Antibody Fv designs against DnaJ homolog subfamily B member 9

The target was DnaJ homolog subfamily B member 9, represented by this sequence: MGKDYYNVLGIQKGATEDEIKKAYRKQALRYHPDKNKSPKAEDKFKEIAEAYDVLSDPKKKDVYDRFGEEGTCSVDQTQHVVIKSDE

The starting Fv, numbered sequentially along each chain, was: VH: EVKLVESGGGLVAPGGSLKLSCAASGFKFKYYDMSWVRQTPEKRLEWVAYILFIRNKTYYPDTVKGRFTISRDNAKNTLYLQMSSLKSEDTAIYYCIRSFFEIRYWGQGTTLTVSS VL: DVLMTQTPLSLPVSLGDQASISCRSSQTLQDSDGDNYLEWYLQKPGQSPKLLIYRASTRLSGVPDRFSGSGSGTDFTLKISRVEAEDLGVYYCFQSFTIDWTFGGGTKLEIK

Structure prediction before any mutation:
Amino acid sequence: MGKDYYNVLGIQKGATEDEIKKAYRKQALRYHPDKNKSPKAEDKFKEIAEAYDVLSDPKKKDVYDRFGEEGTCSVDQTQHVVIKSDE
Amino acid sequence: EVKLVESGGGLVAPGGSLKLSCAASGFKFKYYDMSWVRQTPEKRLEWVAYILFIRNKTYYPDTVKGRFTISRDNAKNTLYLQMSSLKSEDTAIYYCIRSFFEIRYWGQGTTLTVSS
Amino acid sequence: DVLMTQTPLSLPVSLGDQASISCRSSQTLQDSDGDNYLEWYLQKPGQSPKLLIYRASTRLSGVPDRFSGSGSGTDFTLKISRVEAEDLGVYYCFQSFTIDWTFGGGTKLEIK
């Protein structure tokens, strides 16, 4: 199963552009790796950023809403393994 | 502590090229949007380039589009501004900026003078 | 581009005076949730600009409460209730409502 980007942002499908932007801000502030030192913060922040990258672009959002994660083309979505803490 | 140190400014003839650098330290560079803003001799502030941390997506105002290229090297914690086809109106102090929503941290600037 | 018009261009004051700076935008800076994408910066001599106020009225942590921002839509005001010597410099308003960020022309706060 692909990721549910709306769940990643904590909102529902059908959310407006402003609701998506506000949800992104809330989650990004919560999980930014400079502010949140939990072991999972970096991975959650990447997921939040990926969700917003898709949902904030009208073309990507339309493809995602119709076909799910598999239908969108992004570097993050074409990788099967998320590499943690390689910095 | 957060540090942004710009370098590479100088005197360039009209039509010339120059590359600015901004060395970043004290924060996780790859997770921030970055930008360049310039201040003219008349003290006007003008945005000139923006790069998102996600996918390195870039944006430019029409005044510099096609002449300026913002880029970043996350391994070196360095932001760049490649400038070409320089004009006298490009004379300014160039500031490197780290952005996280409305919270913007400005470097100290580097001066470009475009003059015959 | 969004035009940002600041008045006055120069504001001479005595220490302890109230100062008021106006910023007008050529289009609304308010989103559908009522948030205004307007910021105020202070540039002291020889320094880069520093953020004071964001979202029109929210002070950045560490900014004294004598600074207050107000307004919405296209009309915004920065007030300094009692000017101190450290407040002198050039104030800029700034909009981030559009991707093409724009600044006001600046207001120089200086001693009479």

All structures and binding outcomes described here were predicted by computation, and none came from an experiment.

The first step, heavy-chain Y32M in CDR-H1, was predicted to be strongly deleterious relative to the parent, meaning the best design so far. The tyrosine had rested against target H32 and D34, in a loop between helices, and hydrogen-bonded to D34. Methionine offered neither a ring nor a hydroxyl, which may explain why the variant could not be placed reliably on the target.

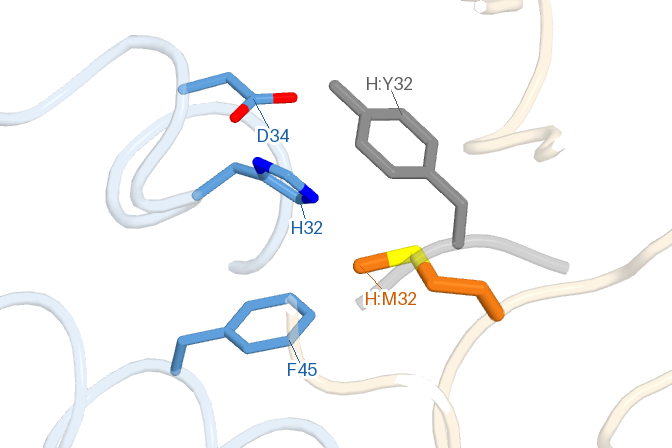
Heavy-chain Y32M beside target H32, D34 and F45, with the old side chain in gray, the new one in orange and target residues in blue. Here and below, any dashes link polar atoms that lie close in one sampled model; only those that persist from model to model count as bonds in the text.

Heavy-chain Y31R/F53D together with light-chain Y37H gave a much poorer predicted binder. Heavy-chain Y31 in CDR-H1 had lain against target P33, E42, F45 and K46, and heavy-chain F53 in CDR-H2 against target F45 and A49. Light-chain Y37 had only grazed target K21. No dependable pose emerged. Putting charges where aromatic rings had covered target F45 was a plausible cause, although the individual effects could not be separated.

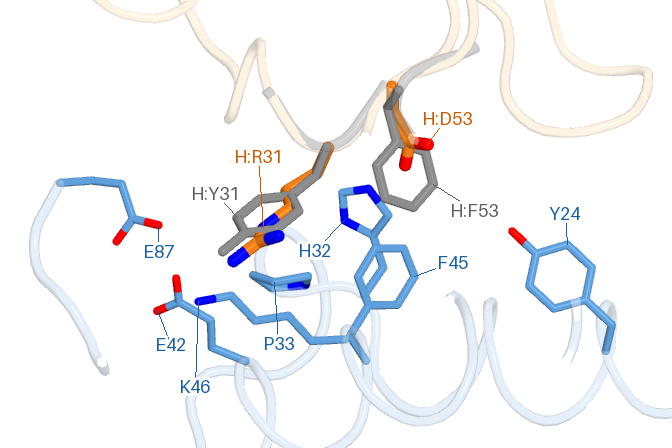
Heavy-chain Y31R/F53D, laid onto the parent's pose, near target P33, E42, F45 and K46.

Next, heavy-chain Y31F/Y32V/R55K was heavily disfavored by the calculation. The substitutions removed the tyrosine hydroxyls from positions that had hydrogen-bonded to target E42 and D34, and changed the CDR-H2 arginine that had formed a salt bridge with target D53. The binding arrangement was left uncertain. The loss of heavy-chain Y32 was a suspect, given the first step, but was not isolated here.

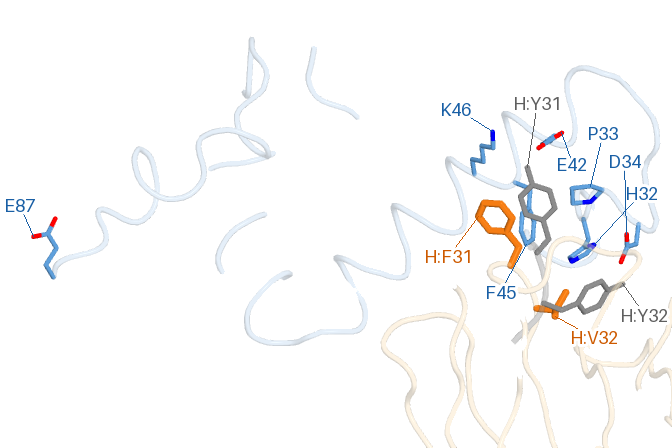
Heavy-chain Y31F/Y32V with target H32, P33, D34, E42 and F45.

Heavy-chain K28S, in CDR-H1, was predicted to boost binding. The lysine had leaned on target P33 and D34, with a backbone hydrogen bond to D34. Serine gave up the packing but kept that bond and added a side-chain hydrogen bond to D34. The pose shifted, bringing heavy-chain I54 against target A49. A short hydroxyl-bearing side chain apparently suited this aspartate better than a long, flexible cation. The variant became the parent.

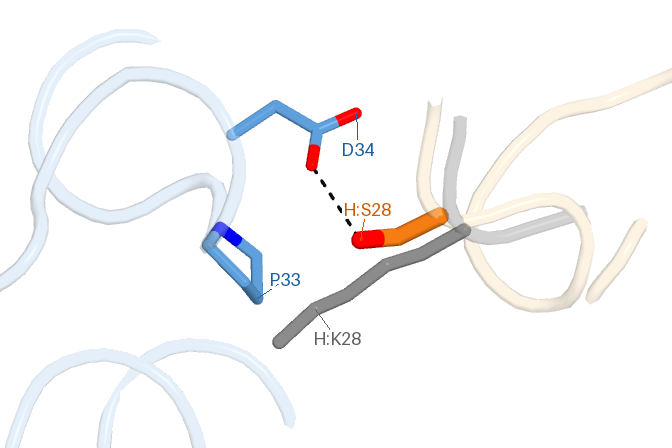
Heavy-chain K28S next to target P33 and D34.

Combining heavy-chain I54L/F101L with light-chain D35L produced a design expected to be a stronger binder. In CDR-H2, heavy-chain L54 kept the isoleucine's contacts with target A49 and D53 and also reached E50. In CDR-H3, heavy-chain L101 touched only target L29, whereas the phenylalanine had also covered Y24, R25 and A28. In CDR-L1, position 35 exchanged a salt bridge with target K22 for packing against R25.

As the pose adjusted, heavy-chain F100 reached target F45, light-chain D31 gained packing and a salt bridge with target K21, and light-chain S32 lost its hydrogen bonds to target D18. The benefit may have come from this overall reseating, and no single substitution could be credited. All three were carried forward.

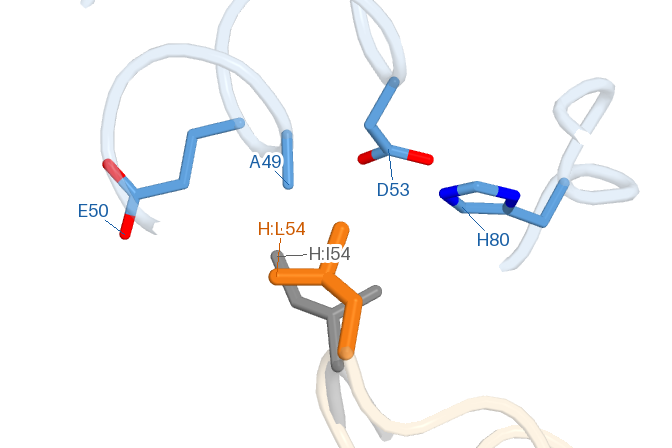
Heavy-chain I54L, with the old binder laid onto the new pose, near target A49, E50 and D53.

On its own, heavy-chain Y31F was predicted to be beneficial. Phenylalanine preserved the backbone hydrogen bond to target H32 and the packing on P33, E42 and F45, while losing the hydrogen bond to E42 and the contact with K46. The ring thus seemed to be what mattered, and the hydroxyl may not have repaid the cost of leaving water. This substitution joined the parent, and its result suggested that the earlier Y31F/Y32V/R55K variant had suffered from its other changes.

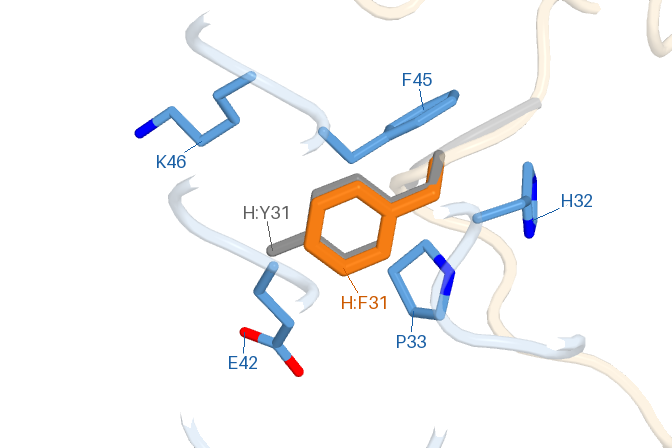
Heavy-chain Y31F among target H32, P33, E42, F45 and K46.

Light-chain Q30E, in CDR-L1, was predicted to be neutral. Neither glutamine nor glutamate made a lasting contact with the target, so although the pose moved, the new charge had no evident partner. The parent was retained.

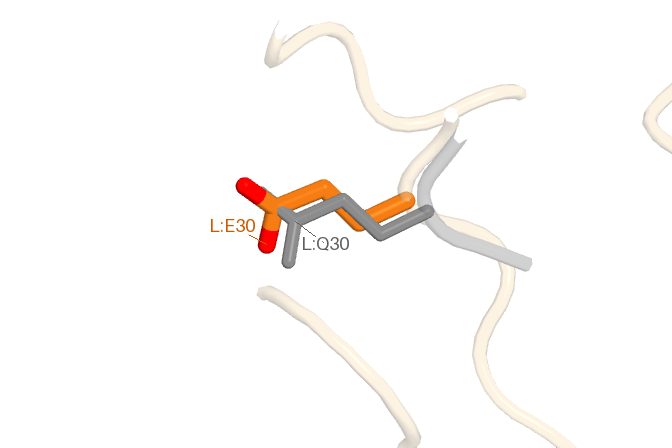
Light-chain Q30E, with no target residue close enough to be drawn.

The calculation neither favored nor disfavored light-chain W101R, in CDR-L3. The pose again shifted, but neither side chain engaged the target consistently, which probably explained why so drastic a chemical change mattered so little. It was not adopted.

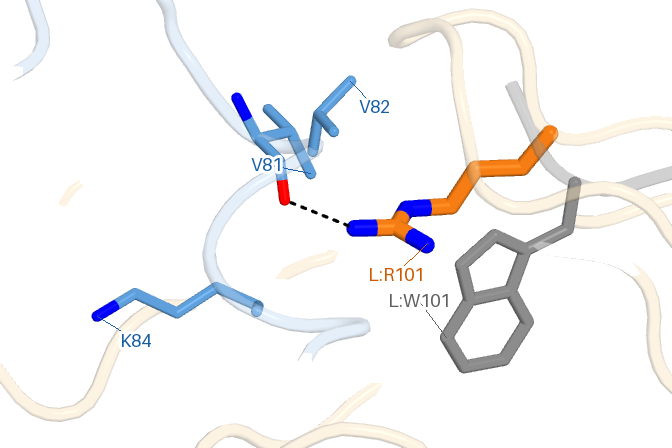
Light-chain W101R with target V81, V82 and K84.

Heavy-chain L101I was predicted to diminish binding sharply. Isoleucine kept the contact with target L29 and added R25, but the pose changed. Light-chain D31 and S32 lost their hold on target K21, while light-chain S32 gained a hydrogen bond to target D18 and light-chain D33 a salt bridge with target K22. Branching next to the backbone may have altered how CDR-H3 sat on the helix, though the contacts alone did not account for so large a penalty.

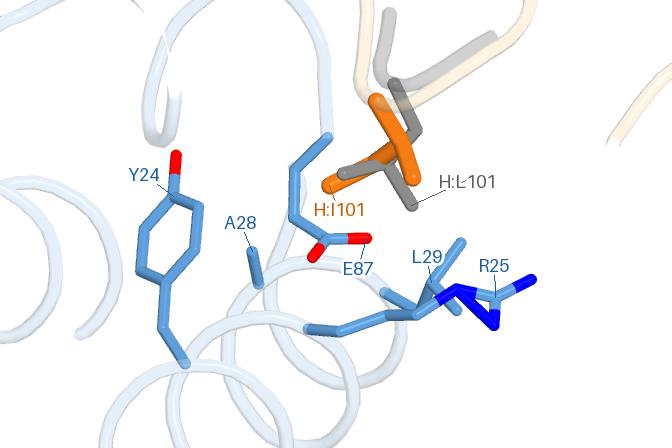
Heavy-chain L101I facing target Y24, R25, A28 and L29.

With heavy-chain Y32L/L54F and light-chain D33E, the design was expected to be a far weaker binder. In the parent, heavy-chain Y32 had held target H32 and D34, heavy-chain L54 had lain along target A49, E50 and D53, and light-chain D33 had touched target K21. The variant had no trustworthy pose. Losing the tyrosine could have been enough, so little could be learned about the other substitutions.

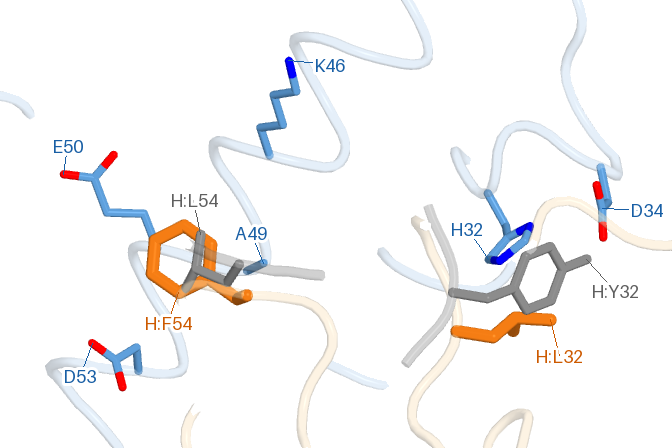
Heavy-chain Y32L/L54F near target H32, D34, A49, E50 and D53.

Light-chain D33G, in CDR-L1, left predicted binding about unchanged. The aspartate's packing on target K21 gave way to a backbone hydrogen bond with D18. Light-chain D31 lost its packing on K21, light-chain S32 moved its hydrogen bond from K21 to D18, and light-chain Y37 moved its own from target R25 to K21. These exchanges seemed to balance out, and the parent stayed.

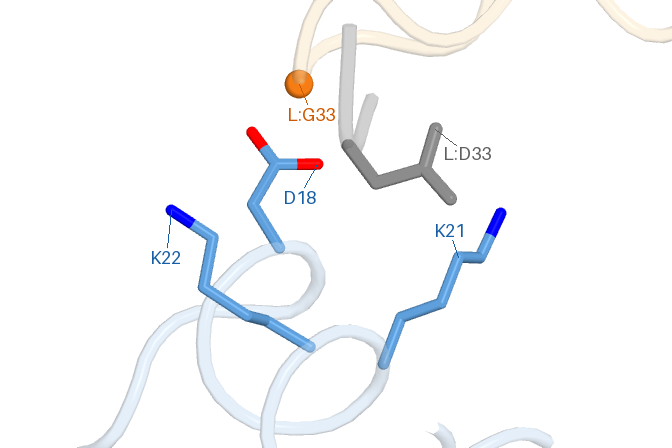
Light-chain D33G beside target D18, K21 and K22.

Heavy-chain F31W/R55F/F100I was a poorer predicted binder. The tryptophan kept the phenylalanine's contacts and added target K46. Heavy-chain F55 packed along target A49, E50 and D53, giving up the salt bridge to D53 but also escaping the like charge of target K60. Heavy-chain I100 met target Y24, R25 and A28, whereas F100 had spanned A28, L29, H32 and F45. The Fv took up a different pose, and the lost salt bridge or the lost CDR-H3 ring could each have contributed.

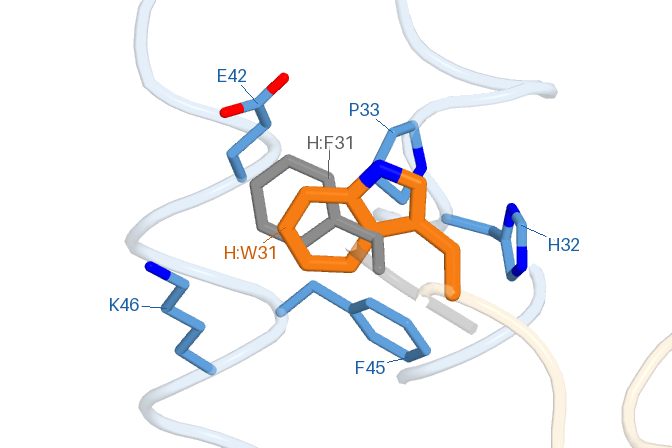
Heavy-chain F31W among target H32, P33, E42, F45 and K46.

The calculation strongly disfavored heavy-chain Y32Q, and no convincing complex was modelled. Glutamine could in principle have donated a hydrogen bond to target D34, but it lacked the flat ring that had lain against target H32. Polarity alone did not appear to be enough.

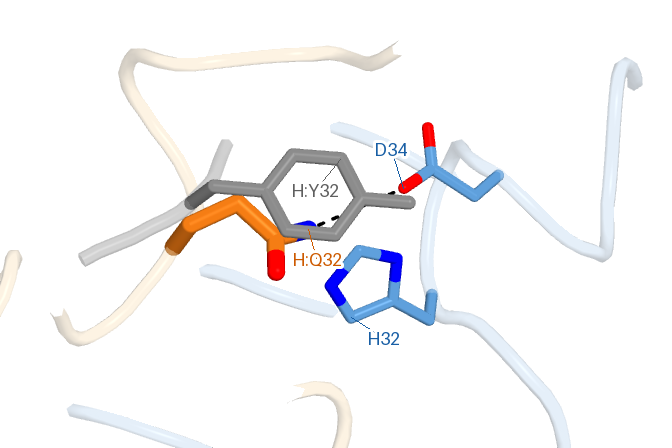
Heavy-chain Y32Q near target H32 and D34.

Heavy-chain F31R was predicted to be highly deleterious. The phenylalanine had packed against target P33, E42 and F45, and with arginine the placement of the Fv became unreliable. Although target E42 offered an opposite charge, K46 was also nearby, and the proline and phenylalanine probably called for a nonpolar partner. This agreed with the earlier combination that contained Y31R.

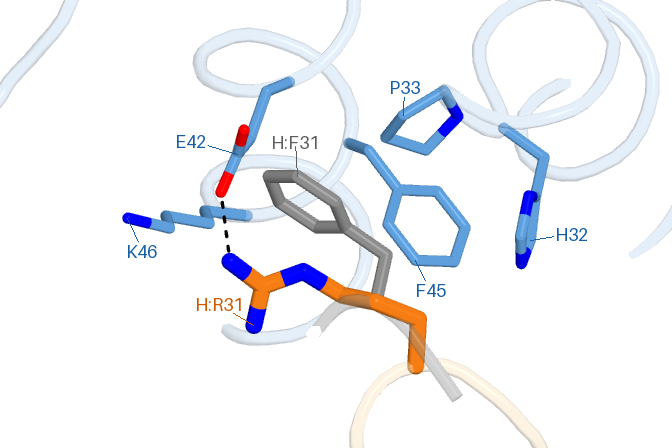
Heavy-chain F31R with target H32, P33, E42, F45 and K46.

For heavy-chain F53L/L54I/L101F, the calculation pointed to a much weaker binder. Heavy-chain L53 kept target F45 but lost K46 and A49. The other two substitutions restored starting residues, with heavy-chain I54 losing target E50 and heavy-chain F101 regaining target Y24, R25 and A28. In the shifted pose, heavy-chain K30 approached the like-charged target K46, and CDR-L1 lost several contacts with target K21. Thinner CDR-H2 packing may have contributed, and broader contact at heavy-chain position 101 did not offset the losses.

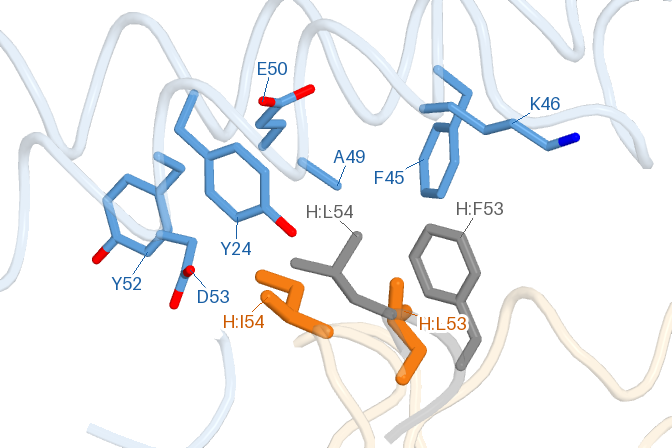
Heavy-chain F53L/L54I along target F45, K46, A49, E50 and D53.

Heavy-chain Y32S was predicted to diminish binding greatly. Serine made no persistent contact with the target, presumably being too short to take over the tyrosine's hold on H32 and D34. Heavy-chain S28 also lost its side-chain hydrogen bond to target D34, heavy-chain F31 its backbone bond to target H32, and heavy-chain L54 its packing on target A49. A new salt bridge from heavy-chain R98 to D34 and packing of S28 on target P33 did not compensate. The tyrosine therefore seemed to position its neighbors as well.

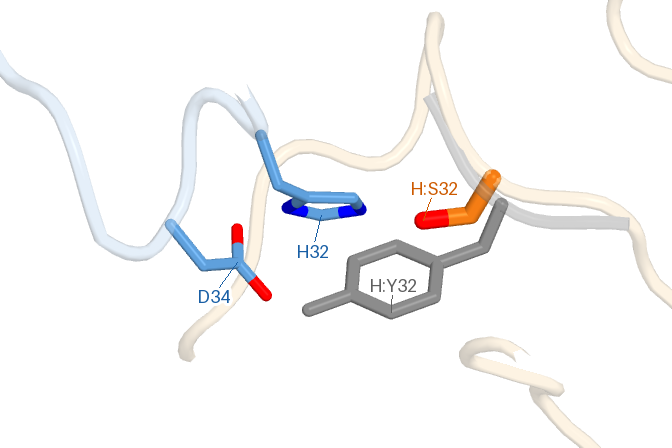
Heavy-chain Y32S beside target H32 and D34.

Light-chain D33S was predicted to be neutral. Like glycine, serine traded packing on target K21 for a backbone hydrogen bond to D18. The pose moved, light-chain D31 lost packing and light-chain S32 a hydrogen bond at K21, and light-chain Y37 switched from target R25 to K21. This part of CDR-L1 appeared to have comparable alternative arrangements, and the parent was kept.

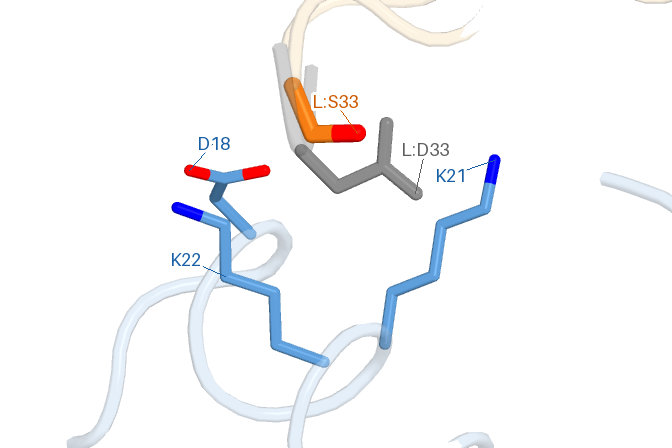
Light-chain D33S next to target D18, K21 and K22.

The best design overall carried heavy-chain K28S/Y31F/I54L/F101L and light-chain D35L. It had a confidently modelled interface and was a far better predicted binder than the starting Fv. Its sequence was: VH: EVKLVESGGGLVAPGGSLKLSCAASGFSFKFYDMSWVRQTPEKRLEWVAYILFLRNKTYYPDTVKGRFTISRDNAKNTLYLQMSSLKSEDTAIYYCIRSFLEIRYWGQGTTLTVSS VL: DVLMTQTPLSLPVSLGDQASISCRSSQTLQDSDGLNYLEWYLQKPGQSPKLLIYRASTRLSGVPDRFSGSGSGTDFTLKISRVEAEDLGVYYCFQSFTIDWTFGGGTKLEIK

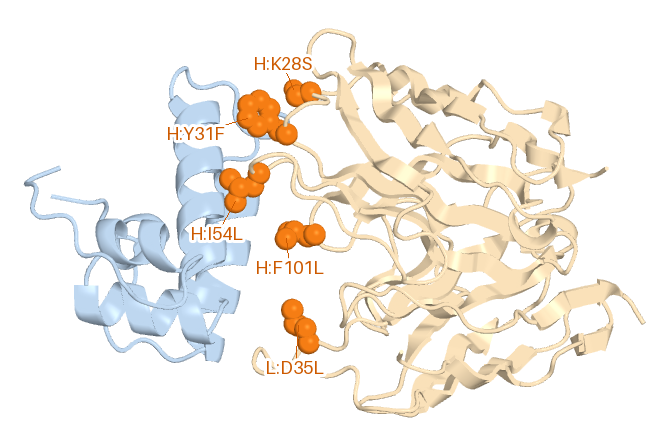
The whole final complex, with the target in pale blue, the Fv in pale orange and side chains that differ from the start as orange spheres.

The predictions favored an interface built around the target's H32, P33 and D34 loop and the neighboring F45. Heavy-chain position 32 needed tyrosine, apparently for both its ring and its reach to D34, since every variant that replaced it fared far worse. Phenylalanine was preferred at heavy-chain position 31, and a small hydrogen-bonding serine at heavy-chain position 28.

On the target helices, the favored design kept heavy-chain F53 and F100 against F45, with heavy-chain L54 along A49, E50 and D53, and heavy-chain L101 on L29. Salt bridges joined heavy-chain R55 to target D53, heavy-chain E102 to target R25, and light-chain D31 to target K21. Of these binder positions, only heavy-chain 101 was changed alone, so support for the others was less direct. Light-chain L35 arrived in a group and held no steady contact in the final model, while light-chain positions 30, 33 and 101 tolerated the single substitutions tried without gain.

The calculations argued against replacing heavy-chain Y32, placing arginine at heavy-chain position 31 or isoleucine at heavy-chain position 101 and, more tentatively, removing the rings that covered target F45. Extra contacts did not in themselves make a better predicted binder, and side chains that fitted the target's loop and the nonpolar surface beside it seemed to count for more.